User: The target is a DUF3828 domain-containing protein from Enterobacterales, and the starting design is a 66-residue minibinder.

Target sequence: MKIIPILSLLITYSACAGYSDNAAKAALNFNKWYIAQYAANKFPITDNAEINKYVTASTMKKLRHAQDPRFADEEFYDADFFLKSQDIEEDWADNVTVVSSEYDPVCTNIYVSFGKKEEYTVIDCMVKEKGIWKIQSVSGQAIQRNEHLK

Starting design: MARRYSEEEVARIVEREAYELLSGRRRERVLALNRHYLPRFSPGEPISERELEFYLRFVFGGYRRR

Predicted structure:
């Protein structure tokens, strides 16, 4: 009589469902959405209200104001506000990863990398707006180094 | 006397260089950026060479003219 009790390893995992550190998830979902818009040659800051789900109202007001060239600053013309780059690599849109997070008194900083090698990183300053995690500001590695910043 | 560039001149510069330097999706992106942003950047006033340099960097993603 051959009875093989298959005790598949039933790995019960604790779903971390229903609570958040949804700051990381919000930052991830935004950057996946945004780089897809960028790769499709779309301009969601001016043209797509869906961005309001991801970015604070105060930041959206500032960004839409800066779309008028009379109010744009050098940072607007030098790099995309969210990607901190003027161009993307071909593997970025399909390879977006949260690599770390860091709390400070102003926001929850989520480090988001692009590409399979995770060599390009932006830092999303996440805040809660009416209970929803949204991007308040973005820093790039060239602007924000750990040792250089206060 | 600083040289200034009309919107039409800037458009021609961008198009010429996009076809000379780029192909495929990158060229299409540059041309789309120019269509979208040039009217916002240069609303009927010629721009300086410094302003042109900043605009070309924005459009070409780090392009440098000399």
């Amino acid at each position: 009589m051959k009875i093989i009790p298959i005790l598949s390893l039933l790995i019960t995992y604790s779903a971390c469902a229903g609570y958040s550190d949804n700051a990381a998830k919000a930052a991830l979902n935004f950057n996946k959405w945004y780089i897809a818009q960028y790769a499709a040659n779309k301009f969601p800051i001016t043209d797509n209200a869906e961005i309001n789900k991801y970015v604070t109202a105060s930041t959206m007001k500032k960004l839409r104001h800066a779309q008028d060239p009379r109010f744009a600053d050098e940072e607007f013309y030098d790099a995309d506000f969210f990607l901190k780059s003027q161009d993307i690599e071909e593997d970025w849109a399909d390879n977006v990863t949260v690599v770390s997070s860091e709390y400070d008194p102003v926001c929850t900083n989520i480090y988001v990398s692009f590409g399979k090698k995770e060599e390009y990183t932006v830092i999303d300053c996440m805040v809660k707006e009416k209970g929803i995690w949204k991007i308040q500001s973005v820093s790039g590695q060239a602007i924000q180094r750990n040792e250089h910043l206060k | 006397m600083a040289r200034r560039y009309s919107e039409e001149e800037v458009a021609r510069i961008v198009e010429r260089e996009a076809y000379e330097l780029l192909s495929g999706r990158r060229r299409e992106r540059v041309l789309a950026l120019n269509r979208h942003y040039l009217p916002r950047f240069s609303p009927g006033e010629p721009i300086s060479e410094r302003e042109l340099e900043f605009y070309l960097r924005f459009v070409f993603g780090g392009y440098r003219r000399r």

Where do the two meet?

Reply: The site spans helices and loops of the target. The binder's second helix lies against target Y38, N41, F43, T46, Q67, P69 and F76, and reaches D87 and E89. Its third helix meets target F76, Y77 and D78. All structures and binding effects here are computed, not measured.

User: Each trial changes the parent, the best binder so far. What does R29S do?

Reply: It is predicted to impair binding. In the second helix, binder R29 hydrogen-bonds to the backbone of target Y38 and to N41, while packing against Y38 and F43. Serine is probably too short for that job, and the variant has no reliable placement on the target.

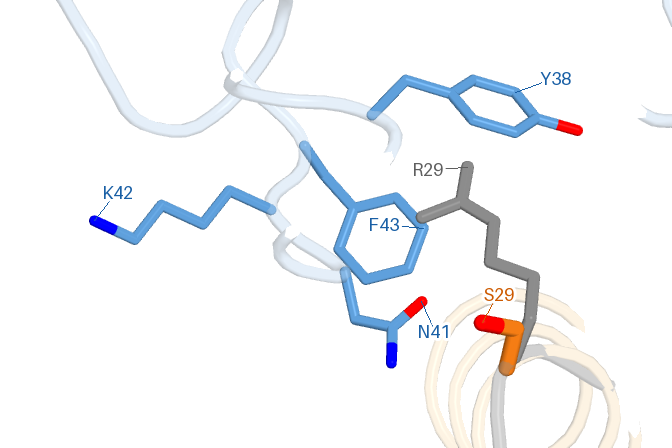
R29S laid onto the parent's pose, with the old side chain gray, the new one orange, and target Y38, N41, K42 and F43 blue. Only one of the repeated predictions is pictured each time, with dashes for its possible hydrogen bonds; the text goes by what most predictions agree on, which may be fewer bonds.

User: And F58Y, in the third helix?

Reply: Predicted binding is about the same, so the parent stays. Phenylalanine rests against target F76 and Y77, tyrosine against F76 alone. Keeping an aromatic ring may be enough, with no evident benefit from the hydroxyl.

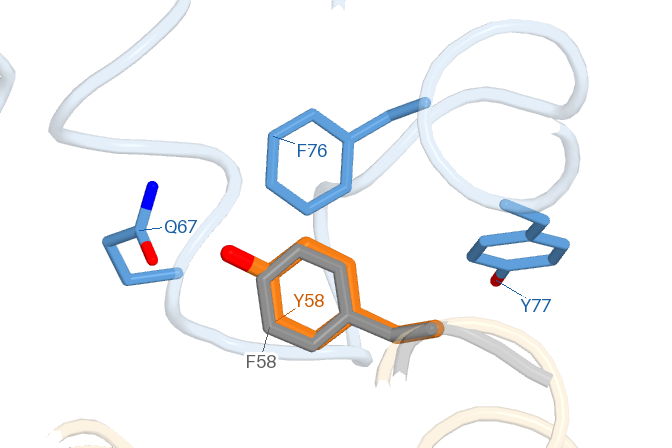
F58Y near target Q67, F76 and Y77, with the old binder laid onto the new pose.

User: What about E28Y?

Reply: This variant is expected to be a weaker binder. Binder E28, in the second helix, only grazes target N41, yet with tyrosine the docking becomes uncertain. So faint a contact does not explain the loss.

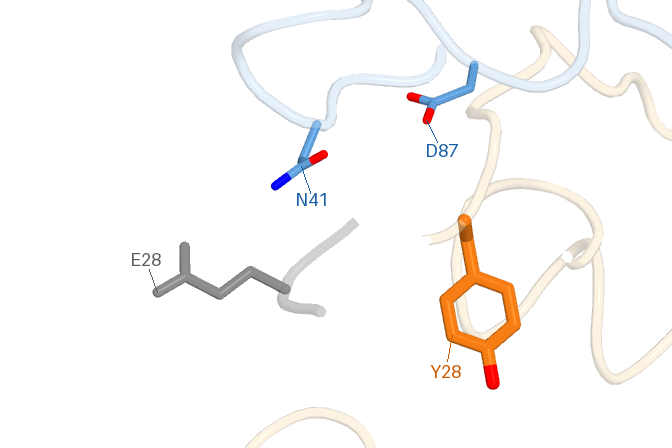
E28Y laid onto the parent's pose, near target N41 and D87.

User: How does R29E fare?

Reply: It underperforms in silico and finds no convincing pose. Arginine donates hydrogen bonds around target Y38 and N41, whereas glutamate is shorter, negative and an acceptor, so it probably cannot stand in.

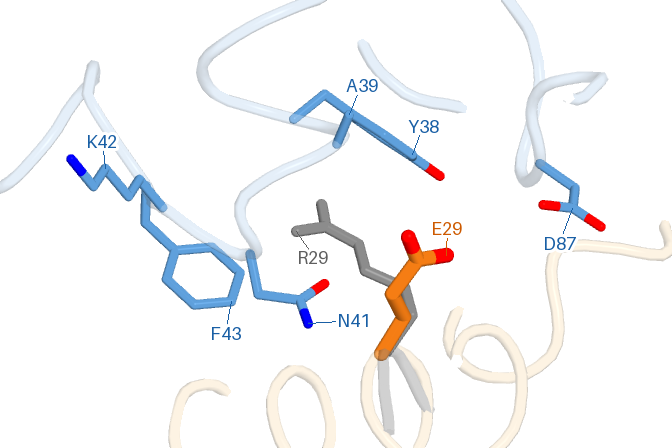
R29E laid onto the parent's pose, near target Y38, A39, N41, K42, F43 and D87.

User: What happens with A32H?

Reply: The replacement is predicted to diminish binding. Binder A32 tucks against target N41 and F43 from the second helix, while the histidine variant cannot be placed with confidence. A ring may be too bulky where a methyl group fits.

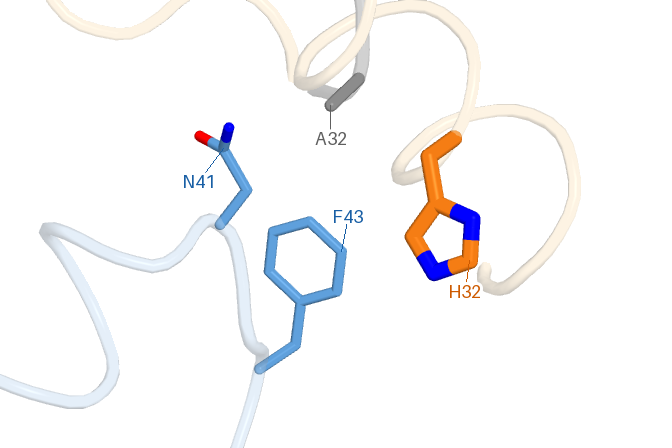
A32H beside target N41 and F43.

User: And R57Y?

Reply: Binding is predicted to hold level, and the replacement is not kept. Binder R57, in the third helix, gives up a salt bridge with target D78, and tyrosine merely brushes Y77. Binder F54 gains packing against target A72, which might compensate.

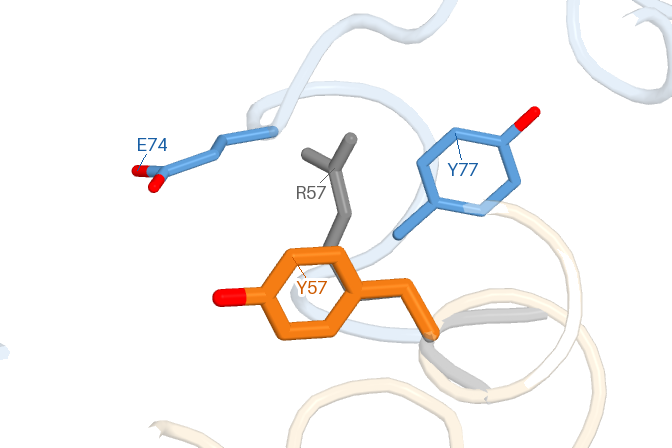
R57Y near target E74 and Y77, with the old binder laid onto the new pose.

User: What does R40L do?

Reply: It makes little predicted difference, so the parent is unchanged. From the second helix, binder R40 only skims target T46, Q67 and P69, and leucine makes no lasting contact. There seems to be little to lose here in this pose.

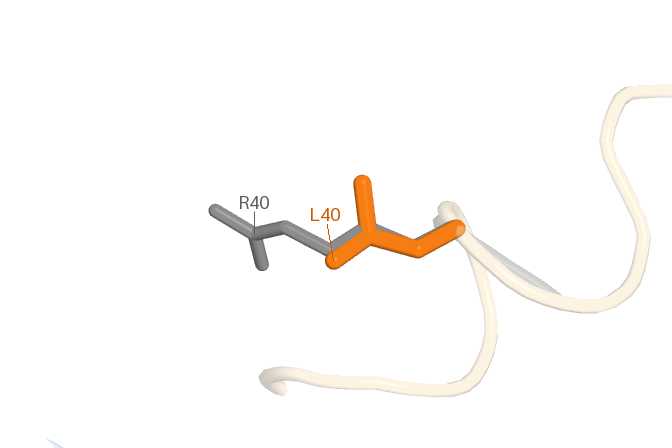
R40L with the old binder laid onto the new pose and no target residue close enough to draw.

User: What about R29V?

Reply: It is predicted to bind worse, with no dependable pose. Valine is hydrophobic, but it has neither arginine's reach toward target Y38 and F43 nor side-chain donors for the hydrogen bonds, which may explain the result.

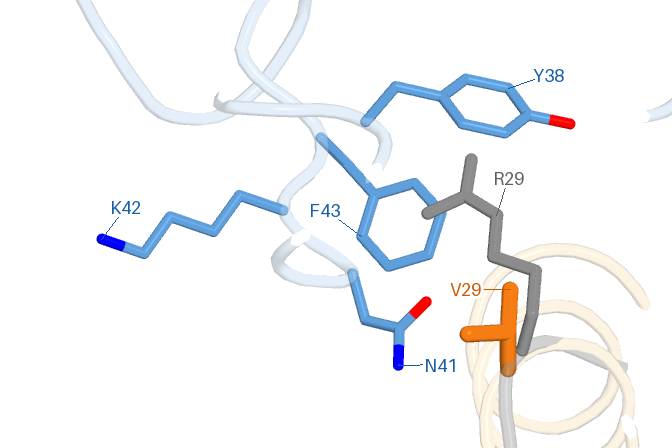
R29V laid onto the parent's pose, near target Y38, N41, K42 and F43.

User: And R26A?

Reply: This one is expected to be a much stronger binder and becomes the parent. Binder R26, in the second helix, forms salt bridges with target D87 and E89, whereas alanine hardly reaches D87. The pose shifts: the backbones of binder F60 and G62 now hydrogen-bond to target Q86, and binder R57 takes over from F58 in packing against target F76. The long arginine may have held the binder in a less favorable position despite its charge pairing.

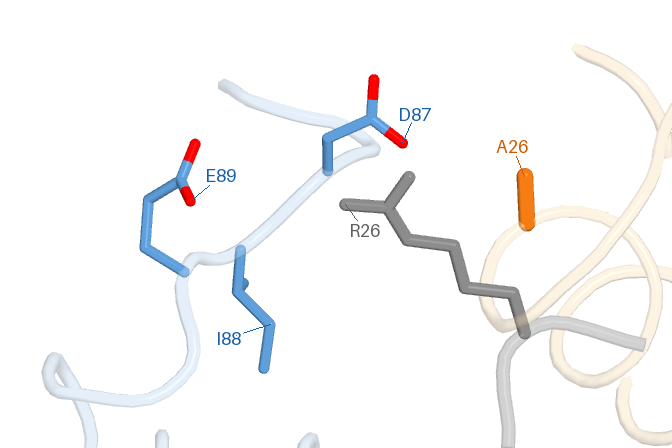
R26A near target D87, I88 and E89.

User: What does L33R do to this parent?

Reply: It is predicted to boost binding and is carried forward alongside R26A. Both side chains pack against target F43 from the second helix, while packing is lost between binder Y37 and target T46, and between binder R57 and target F76. Arginine can lie against an aromatic ring and adds positive charge near an acidic site, but the contacts do not account for the gain.

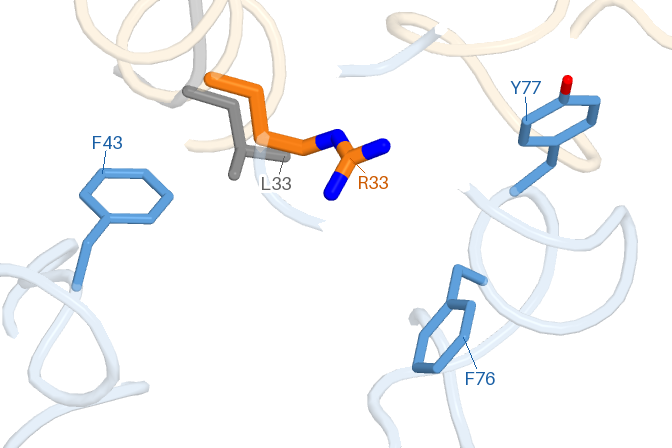
L33R near target F43, F76 and Y77.

User: How about Y63F?

Reply: The variant underperforms in silico. Binder Y63, in the loop after the third helix, packs against target Q86 and D87 and hydrogen-bonds to D87. Phenylalanine keeps the packing but not the bond, suggesting that the hydroxyl matters. Hydrogen bonds from binder R29 to the target Y38 backbone and from the binder F60 backbone to target Q86 also disappear.

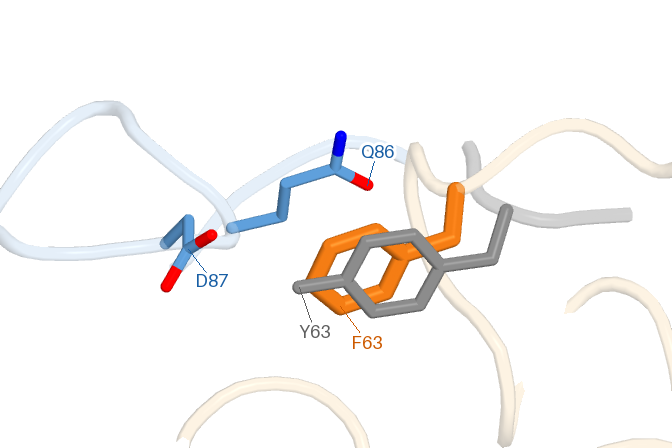
Y63F beside target Q86 and D87.

User: And R65Q, in the same loop?

Reply: Predicted binding barely moves, and the parent stays. Arginine forms a salt bridge with target D78, while glutamine has no persistent partner. This close to the chain's end, the bridge may be too mobile and exposed to add much.

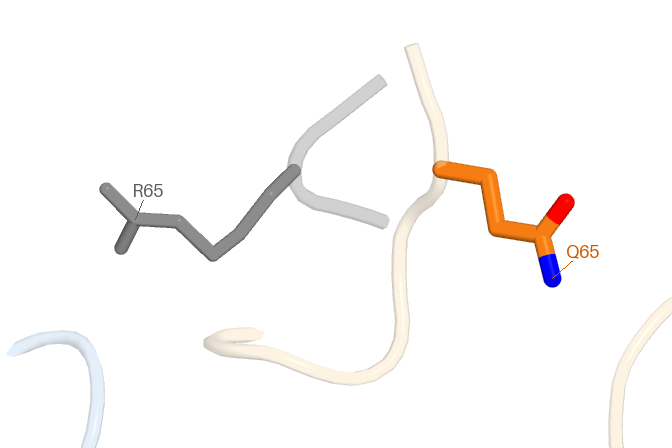
R65Q with the old binder laid onto the new pose and no target residue near enough to draw.

User: What happens with R29H?

Reply: It is predicted to bind far worse. Histidine hydrogen-bonds to target Y38 and N41 and packs against Y38, but lacks arginine's contact with F43. Binder A32 also leaves target F43, and binder F58 leaves target A72, although binder G62 gains a backbone hydrogen bond with target D78. Taken with serine, glutamate and valine, this suggests the position needs arginine's combination of length, charge and donors.

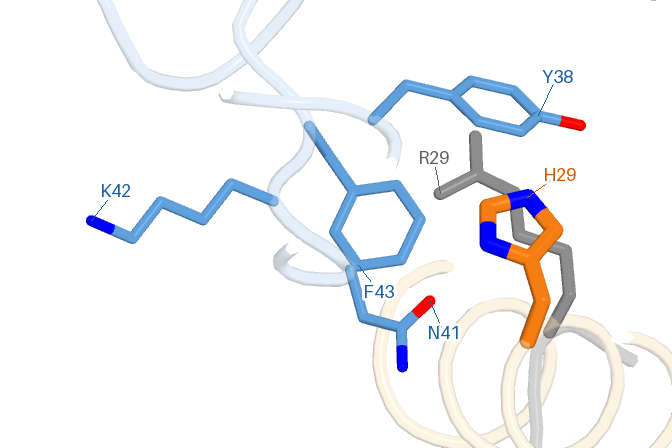
R29H near target Y38, N41, K42 and F43.

User: What about F58L?

Reply: Leucine is predicted to impair binding. In the current parent, binder F58 nestles against target P69, A72 and Y77, but leucine only grazes Q67. Binder R29 also loses its packing against target F43, as does binder Y55 against target P69. Hydrophobicity alone seems not to replace the flat ring.

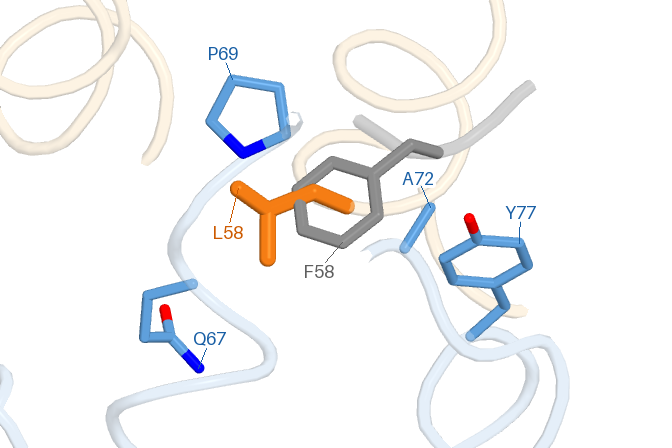
F58L near target Q67, P69, A72 and Y77.

User: And F58V?

Reply: It is expected to be a far weaker binder. Valine retains target Y77 but not P69 or A72, and binder R25, Y37 and F41 lose their packing against target I88, Q67 and R70, respectively. Since tyrosine is tolerated in the earlier pose, the pattern points to a need for a large aromatic side chain.

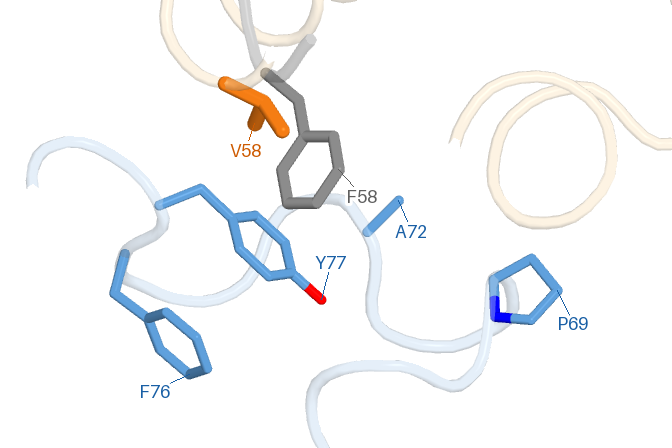
F58V near target P69, A72, F76 and Y77.

User: What does F54I do?

Reply: It outperforms the parent in silico and is kept. Binder F54, in the third helix, makes only glancing contact with target Y77, whereas isoleucine packs against P69. The backbone of binder F41 gains a hydrogen bond to target R70, and binder R57 forms a salt bridge with target D78. The compact, branched side chain may let both helices settle more snugly.

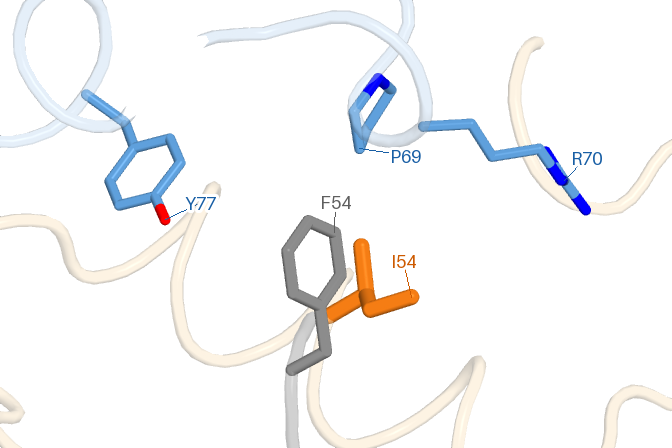
F54I near target P69, R70 and Y77.

User: Which design is best overall?

Reply: R26A/L33R/F54I, which has a confidently modelled interface and is predicted to bind far better than the starting design.

Its sequence: MARRYSEEEVARIVEREAYELLSGRARERVLARNRHYLPRFSPGEPISERELEIYLRFVFGGYRRR

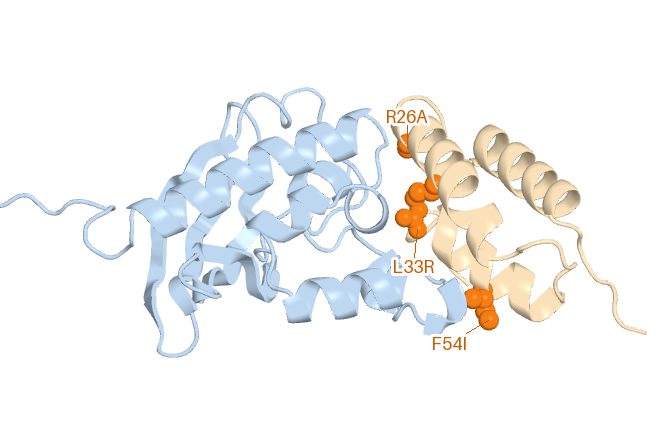
The final complex, with the target pale blue, the binder pale orange and the replaced side chains as orange spheres.

User: What does this target want from a binder?

Reply: The predictions favor a second helix gathered around target F43. Binder R29 bonds to the target backbone at Y38 and K42, and every replacement tried there fares worse. Beside it, the preference is for small alanine at binder position 32 and arginine over leucine at 33. Binder H36 and Y37 also rest on target F43, though neither is tested.

Around target P69, A72 and Y77, the predictions favor an aromatic ring at binder position 58 and isoleucine over phenylalanine at 54. At target Q86 and D87, they favor backbone hydrogen bonds from binder F60 and G62, with the hydroxyl of binder Y63 intact.

Salt bridges look less decisive: binder R57 and R65 are each replaceable in the parent tested, and alanine is much preferred to arginine at 26. The changes to avoid in the binder are replacing R29, putting tyrosine at 28 or histidine at 32, shrinking F58 to an aliphatic side chain, and removing the Y63 hydroxyl.